Q: The target is a helix-turn-helix domain-containing protein from Methylobacterium: MNPRPAPLLNTVAATQSRLGLGRTKVLALVKAQDLEAVKVGRRTLVTEASIERLVDRLPRVGAATTRISK

The starting antibody Fv, numbered sequentially along each chain, is: VH: QVQLVQSGGGVVQPRRSLRLSCAASGFTFSDYEMHWVRQAPGKGLEWVAVIGRSGSYQYYADSVKGRFTVSRDNSKNTLYLQMNSLRAEDTSVYYCARAGYVELDGISFTESFETWGQGTLVTVSS VL: QPVLTQPPSASGSPGQRVTISCSGSSSNIGGSYMNWYQQLPGTAPKLLIYSNNKRPSGVPDRFSGSKSGTSASLAISGLQSEDEAVYYCAATENRNLGSVVFGGGTKLTVL

Predicted starting complex, target first:
């Protein structure tokens, strides 16, 4: 069975819930353009596609990197 | 150590096709996004494409969109670039590159290419 | 042409300090981390600076990077003959999509 389809646009609060992050971190991701946001009226909404791309692109725990200082 | 070894280049006529390969070793290939970057003779670097870790996500430069397809086989640790409808302006050395990860404040990514293949020349000539 | 603008050439004498500039629009430099690549003749590019000012392991500390607003700089102090190469700045064009833009490159000549 398919779960309920995700909305195409998410409020900041919905984005926090979906990512498990605080409001300050979500807004920082929007400001840095790590997440895409659009204006609909006066509301700032985060695109579902950008949330999915961010999650796919985040590093995996235990992945070796040669670029982490320390 | 971490290594990318390329193959599949050559001379090809316009409107024909060619497939490039990039074999990875020394790291967990499926943990990394992979990129293609090209350089026309005597010119600068041009970003071509990115593919996500599983291969389900791809994005392309406008100059190649609709003609080139990036793919990967994680069971063979190999990245591919399928180049269709080749044009003279596609003549370049093609590099595969592994995207780096930067942990800044826990989240942000920076696309830095720490590991590059040796380059493969593709010449499109009548 | 390239969204990131570099001077086409630069030069310096051994032991001197040289800087290479990289200018972009507010959308690519202002919100992005800058990387720098060194390309020696006939070789693949090599990552020289990442995240504006950080050096990968094996890159000497005489190479340094900086970023201010829509401009970035690579500085090379104690210039050596083996530093003769083409230097490229790069930035993420779209951070969510993963696209990258390169500057046009600066050919450094050591006199």
């Amino acid at each position: 069975m398919n779960p309920r389809p995700a909305p195409l646009l998410n409020t900041v609060a919905a984005t926090q819930s979906r990512l498990g992050l605080g409001r300050t971190k979500v807004l920082a991701l929007v400001k840095a353009q790590d997440l895409e946001a659009v204006k609909v009226g006066r509301r700032t909404l985060v695109t579902e596609a950008s949330i999915e791309r961010l999650v796919d692109r985040l590093p995996r725990v235990g992945a070796a990197t040669t670029r982490i200082s320390k | 150590q971490v290594q990318l070894v390329q193959s599949g280049g050559g001379v090809v006529q316009p409107r024909r096709s060619l497939r490039l390969s990039c074999a990875a070793s020394g790291f967990t290939f499926s943990d990394y996004e992979m990129h293609w970057v090209r350089q026309a003779p005597g010119k600068g670097l041009e970003w071509v494409a990115v593919i996500g870790r599983s291969g389900s996500y791809q994005y392309y430069a406008d100059s190649v969109k609709g003609r080139f397809t990036v793919s990967r086989d994680n069971s063979k640790n190999t990245l591919y670039l399928q180049m269709n409808s080749l044009r003279a302006e596609d003549t370049s050395v093609y590099y595969c590159a592994r995207a780096g990860y930067v942990e800044l404040d826990g989240i942000s990514f920076t696309e830095s290419f720490e590991t590059w293949g040796q380059g493969t020349l593709v010449t499109v000539s009548s | 042409q390239p969204v990131l603008t570099q001077p086409p050439s630069a030069s310096g004498s051994p032991g001197q300090r040289v800087t290479i500039s990289c200018s972009g629009s507010s959308s690519n430099i202002g919100g992005s981390y800058m990387n720098w690549y060194q390309q020696l003749p006939g070789t693949a590019p090599k990552l020289l600076i990442y995240s504006n000012n950080k050096r990968p392991s094996g890159v000497p500390d005489r190479f340094s990077g900086s970023k201010s607003g829509t401009s970035a700089s690579l500085a090379i102090s104690g210039l050596q003959s083996e530093d003769e190469a083409v230097y490229y700045c790069a930035a993420t064009e779209n951070r969510n999509l993963g696209s990258v833009v390169f500057g046009g490159g600066t050919k450094l000549t050591v006199l």

Every structure and binding outcome here is computed, and none is measured.

Say we put VH Y57L, V102Q and F109T and VL G98Y into the binder. Gain, loss or no real change?

A: A predicted loss. VH F109 in CDR-H3 lies against target L54, R57 and L58, and VH Y57 against target R53. The variant has no reliable pose, but giving up both rings probably removes useful packing.

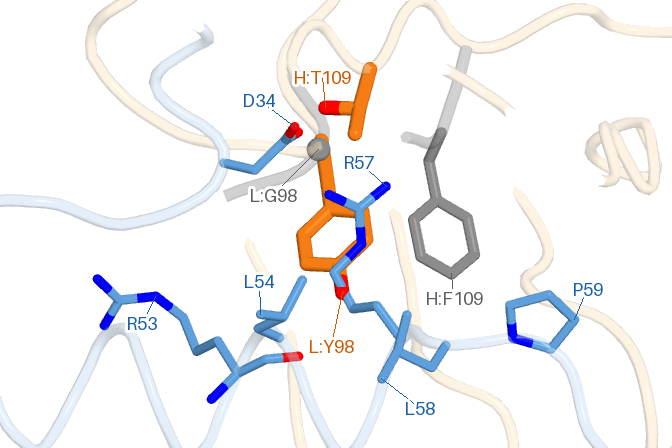
VH F109T and VL G98Y overlaid on the earlier pose near target L54, R57 and L58, with old side chains gray, new ones orange and the target blue. The close-ups each come from a single predicted structure, whose polar contacts are dashed; some don't hold up in repeat predictions, and the text doesn't count them.

Q: Weaker or stronger: the binder with VH G52K and VL Y50N, L97D and G98D?

A: Weaker, by prediction, and its placement is uncertain. VL L97 rests on target R53, while the other positions only graze the target. Aspartate might seem to suit arginine, but it sacrifices leucine's nonpolar surface.

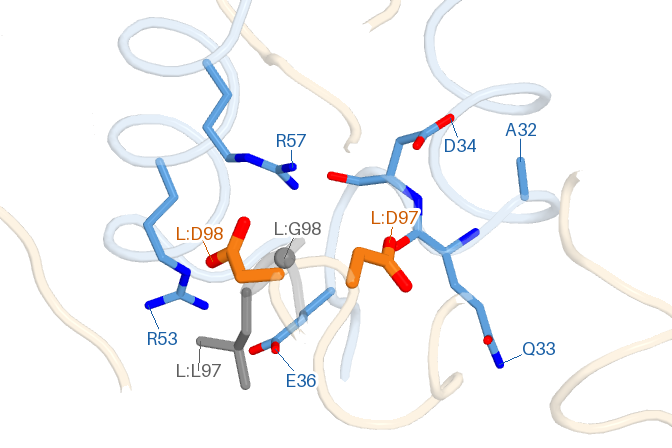
VL L97D and G98D overlaid on the earlier pose near target E36, R53 and R57.

Q: What is the net effect of VH E33Y, R53I and G100F with VL R95Y?

A: A net loss in predicted binding, with no dependable pose. The swaps remove the salt bridges from VH E33 to target R57 and from VL R95 to target D34, plus VH R53's hydrogen bonds to the target backbone. Uncharged replacements cannot restore those ion pairs.

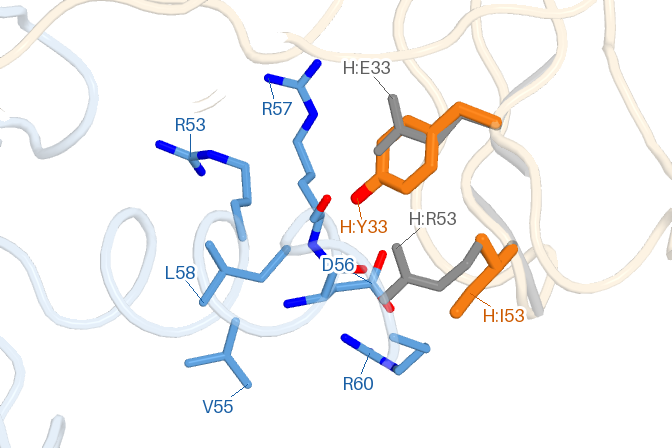
VH R53I and E33Y overlaid on the earlier pose near target D56, R57 and R60.

Q: Should VH I107L and F109L with VL L97S and G98F go into affinity maturation?

A: No; they are predicted to undermine binding, and the docking is unresolved. VH I107 touches target L21, K25 and L29. Leucine preserves its chemistry, so shrinking VH F109 and VL L97 or enlarging VL G98 may matter more.

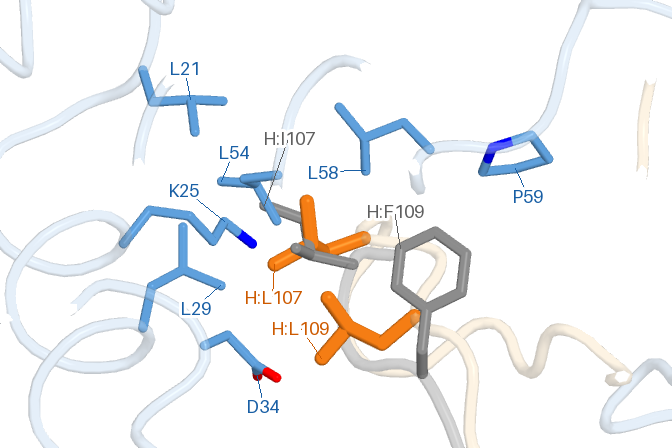
VH I107L and F109L near target L21, L29, L54 and L58.

Q: How does a variant with VH R53Y and I107L and VL G31L compare with the incumbent?

A: It is predicted to outperform the starting design and becomes the incumbent. In CDR-H2, VH R53 bonds to the target backbone but sits near the like charge of target R60. Tyrosine removes that repulsion, lies along target D56, R57, L58 and R60, and still makes a backbone hydrogen bond. VL L31 adds contact with target Q33, while VH L107 keeps only target L29. The tyrosine is a plausible contributor, though not isolated.

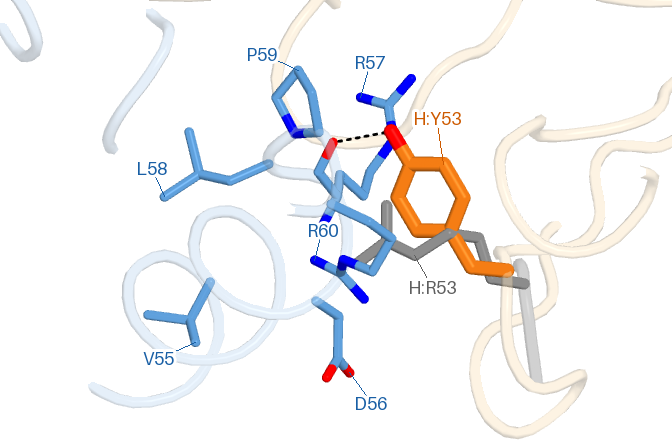
VH R53Y beside target D56, R57, L58 and R60.

Q: Say we add VH L107R alone. Gain, loss or no real change?

A: A predicted loss. Leucine meets target L29, whereas the arginine variant finds no convincing pose. A long, charged side chain probably suits this hydrophobic spot poorly.

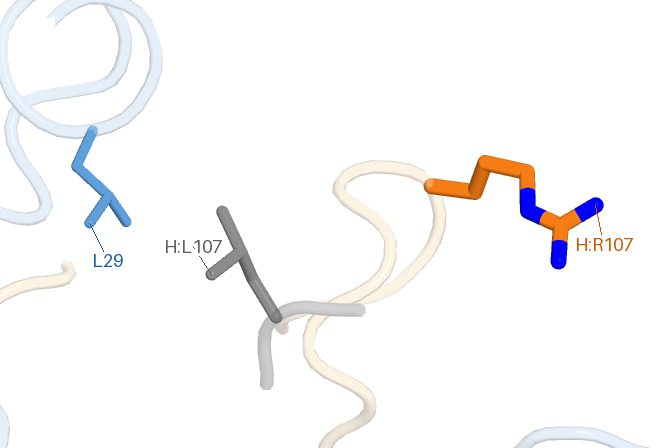
VH L107R overlaid on the earlier pose beside target L29.

Q: Weaker or stronger with VH Y53R and G100N and VL T92N?

A: Weaker, in the prediction. Arginine bonds to the backbone of target D56, R57 and L58, but brings positive charge back beside target R60, which may outweigh those bonds. VH N100 reaches target I68, and VL N92 makes no lasting contact. Elsewhere, VH E103 gains a salt bridge to target R67, while VH Y57 loses touch with target R57.

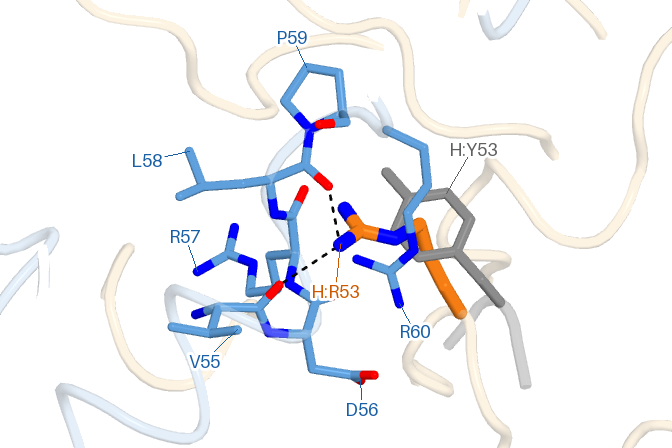
VH Y53R beside target D56, R57, L58 and R60.

Q: What is the net effect of VH S30L, Y53N and L107M?

A: A net predicted loss, without a trustworthy pose. Asparagine is probably too small to cover the target stretch from D56 to R60 as tyrosine does. Methionine also alters the side chain facing target L29, so the cause stays open.

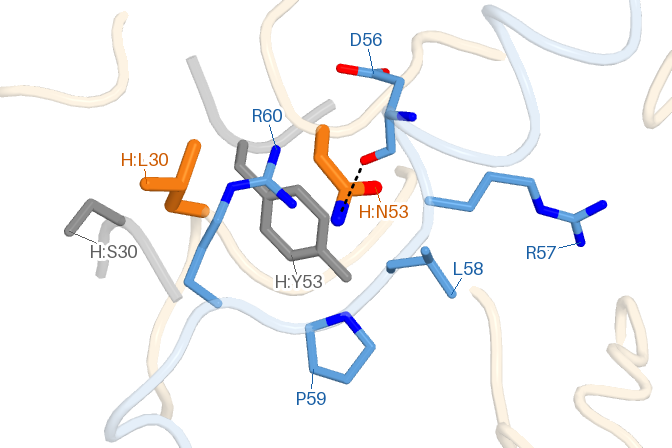
VH Y53N and S30L near target D56, R57 and R60.

Q: Should VH D31F with VL N96D and L97A go forward?

A: No; predicted binding falls sharply and the pose is uncertain. VL N96 in CDR-L3 hydrogen-bonds to target R53 and the backbone of target D34 and S50. Aspartate lacks its side-chain donor and would put negative charge near target D34. Alanine also trims the packing against target R53.

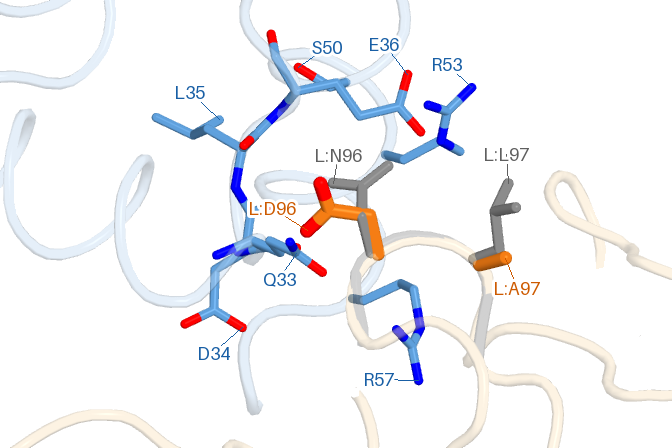
VL N96D and L97A overlaid on the earlier pose near target D34, S50 and R53.

Q: How do VH E103N and D105S with VL R95S and N96M compare?

A: They are predicted to underperform badly, with no settled pose. The VH positions have little contact to lose here. The likelier cost is VL R95's salt bridge to target D34 and VL N96's side-chain hydrogen bonds.

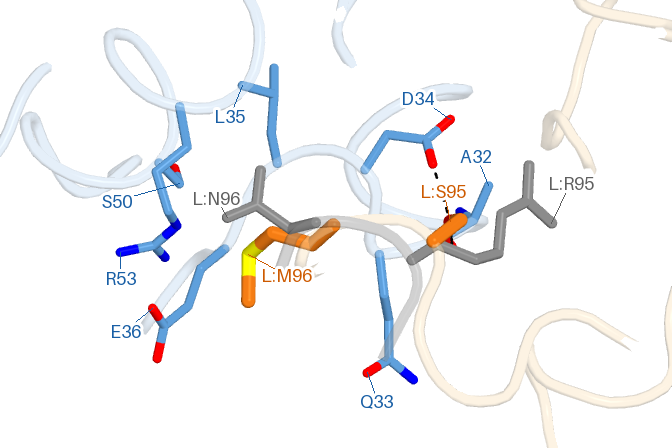
VL N96M and R95S near target D34, S50 and R53.

Q: Say we make VH Y57N and L107I with VL L31G and L97G. Gain, loss or no real change?

A: A predicted loss, and the placement is unclear. VH Y57 and VL L97 both lean on target R53, and VL L31 on target Q33. Shrinking all three probably leaves too little contact surface.

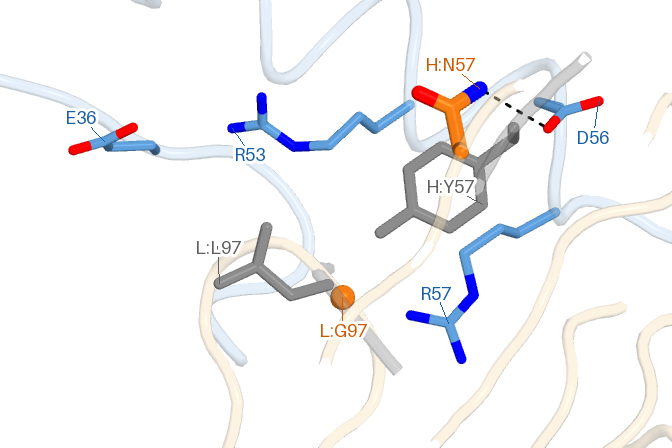
VH Y57N and VL L97G near target R53 and R57.

Q: Weaker or stronger with VH E33R, R98K and E103S and VL G98Q?

A: Much weaker, by prediction, with no reliable pose. VH E33 in CDR-H1 pairs with target R57, so reversing its charge would turn attraction into repulsion. The other positions only brush the target.

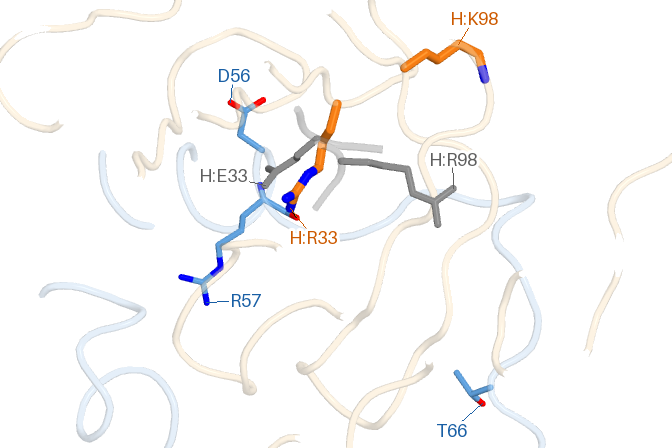
VH E33R and R98K near target D56, R57 and T66.

Q: What is the net effect of VH E33Y and S108Y with VL N94F and G98P?

A: A large net loss in predicted binding, and the docking is unresolved. The VH E33 salt bridge to target R57 goes again. The other sites have little or no contact, but added bulk and a proline could distort their loops.

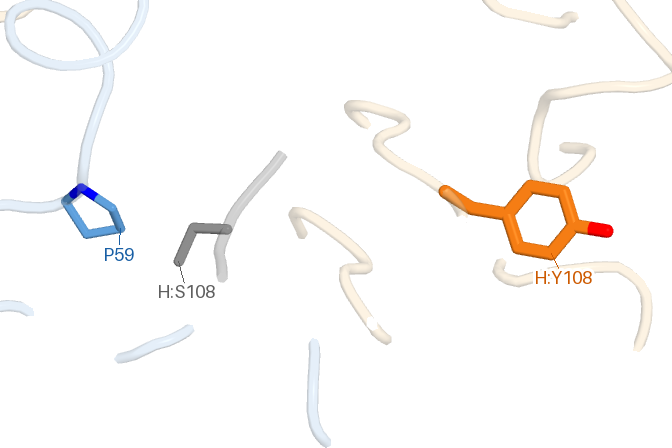
VH S108Y overlaid on the earlier pose near target P59.

Q: Should VH G100N with VL S32N, Y33R and L97Y go forward?

A: Yes; they are predicted to boost binding, making this the incumbent. VL Y97 keeps leucine's contact with target R53, and an aromatic ring is well suited to arginine. The other three make no stable contact. However, VH V102 now meets target I68, and VH E103 touches target R67 and bonds backbone to backbone with target T66. CDR-H3 may be better seated, though no single swap can take the credit.

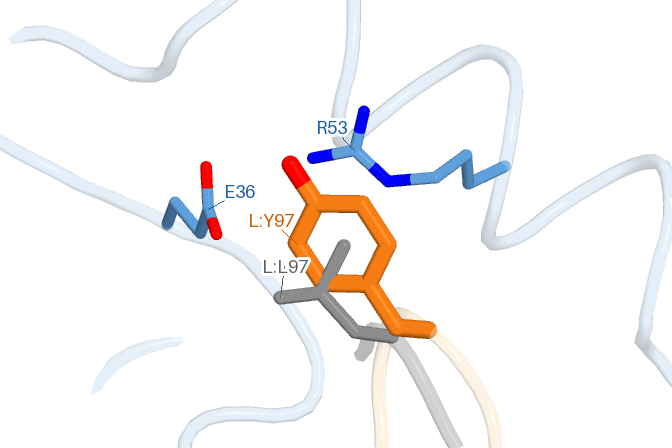
VL L97Y beside target E36 and R53.

Q: How do VH Y53L, Y101T and D105G compare with the incumbent?

A: They are predicted to fall far short, with no dependable pose. VH Y53 hydrogen-bonds to the backbone of target R57 and L58, which leucine's side chain cannot do. VH Y101 covers target P59, and VH D105 touches target K70. Losing both rings is probably costly.

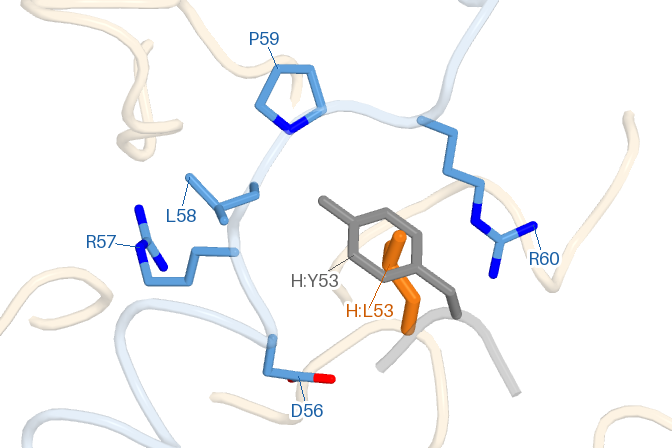
VH Y53L near target R57, L58 and R60.

Q: Say we introduce VH E103K, D105A and L107Y. Gain, loss or no real change?

A: A large predicted loss, with the placement in doubt. VH E103 now forms a salt bridge with target R67, which lysine would repel. Tyrosine may also be too bulky where VH L107 meets target L21 and L29.

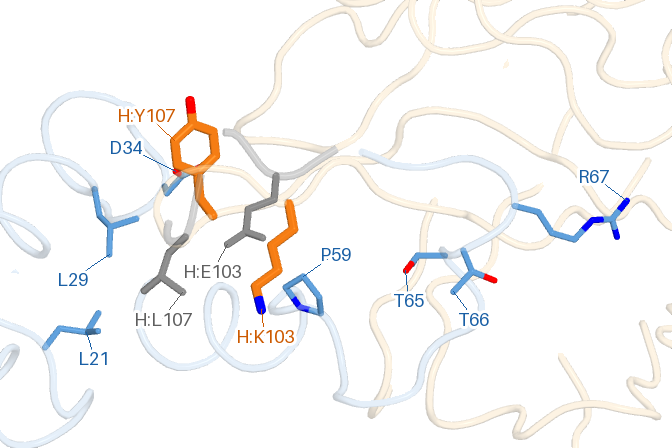
VH E103K and L107Y near target L21, L29 and R67.

Q: Weaker or stronger with VH S112H alone?

A: Much stronger, by prediction, so it becomes the incumbent. Neither serine nor histidine holds a contact with the target, so the effect seems indirect, perhaps through the shape of CDR-H3. VH Y32 gains contact with target A64, and VH Y101 bonds to that residue's backbone. VH D105 leaves target K70 for a salt bridge with target K25.

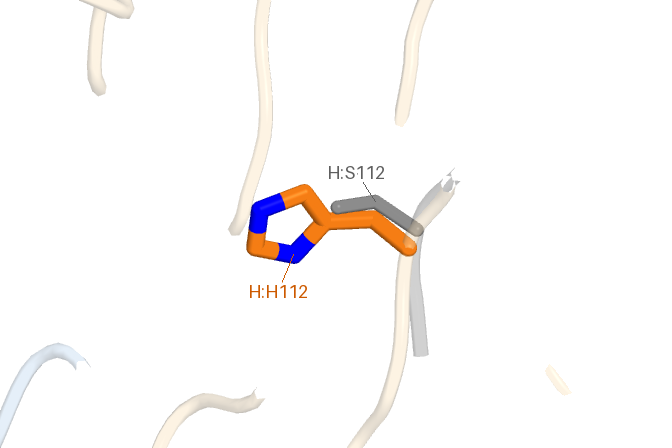
VH S112H, with no target residue close enough to be drawn.

Q: What is the net effect of VH Y57L with VL Y50N, Y97I and G98S?

A: A large net predicted loss, without a convincing pose. Three tyrosines go: VH Y57 against target R53 and R57, VL Y50 against target T66, and VL Y97, which touches target E36 and hydrogen-bonds to target R53. Smaller side chains probably cannot replace that coverage.

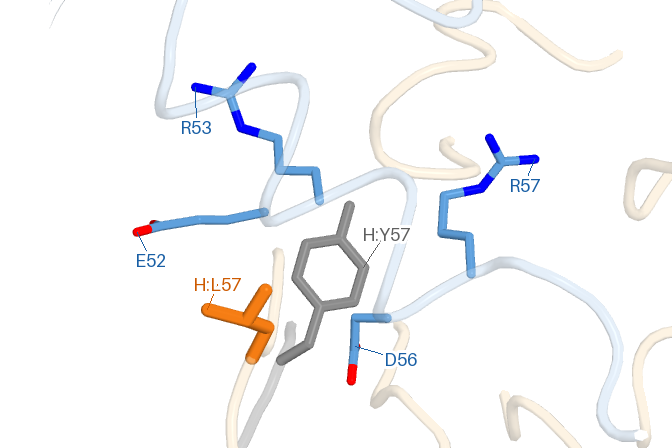
VH Y57L near target R53 and R57.

Q: Which design is best overall?

A: The VH S112H variant, predicted to bind far better than the start. It also carries VH R53Y, G100N and I107L and VL G31L, S32N, Y33R and L97Y: VH: QVQLVQSGGGVVQPRRSLRLSCAASGFTFSDYEMHWVRQAPGKGLEWVAVIGYSGSYQYYADSVKGRFTVSRDNSKNTLYLQMNSLRAEDTSVYYCARANYVELDGLSFTEHFETWGQGTLVTVSS VL: QPVLTQPPSASGSPGQRVTISCSGSSSNIGLNRMNWYQQLPGTAPKLLIYSNNKRPSGVPDRFSGSKSGTSASLAISGLQSEDEAVYYCAATENRNYGSVVFGGGTKLTVL

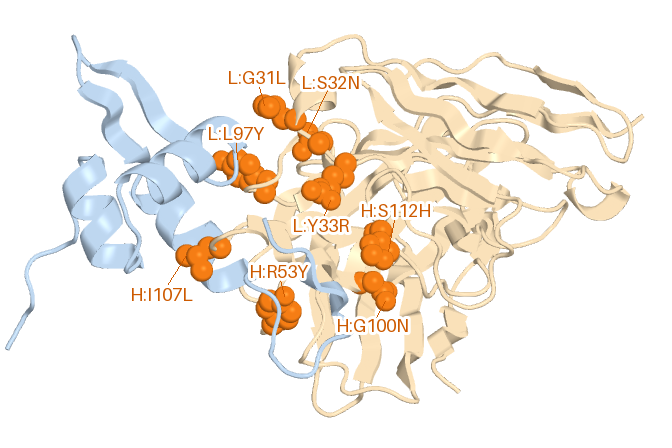
The final complex, with the target pale blue, the binder pale orange and side chains that differ from the start as orange spheres.

Q: What does this target want from a binder?

A: The predictions favor acids at VH 33 and 111 for target R57, and at VH 103 and 105 for target R67 and K25. Around target D34, they favor VL R95's positive charge and VL N96's amide. Tyrosines at VH 53, VH 57 and VL 97 cover the target's arginines, and VH Y101 covers target P59. VH L107 and F109 supply hydrophobic packing around target L21, L54 and L58, while CDR-H3 pairs its backbone with target A64, T66 and I68, apparently helped by VH H112.

They disfavor positive charge facing the target's arginines, arginine at VH 107, shrinking the interface aromatics and stripping the polar groups from VL 95 and 96. Most of these preferences are inferred from combined swaps; only VH L107R and S112H stand alone.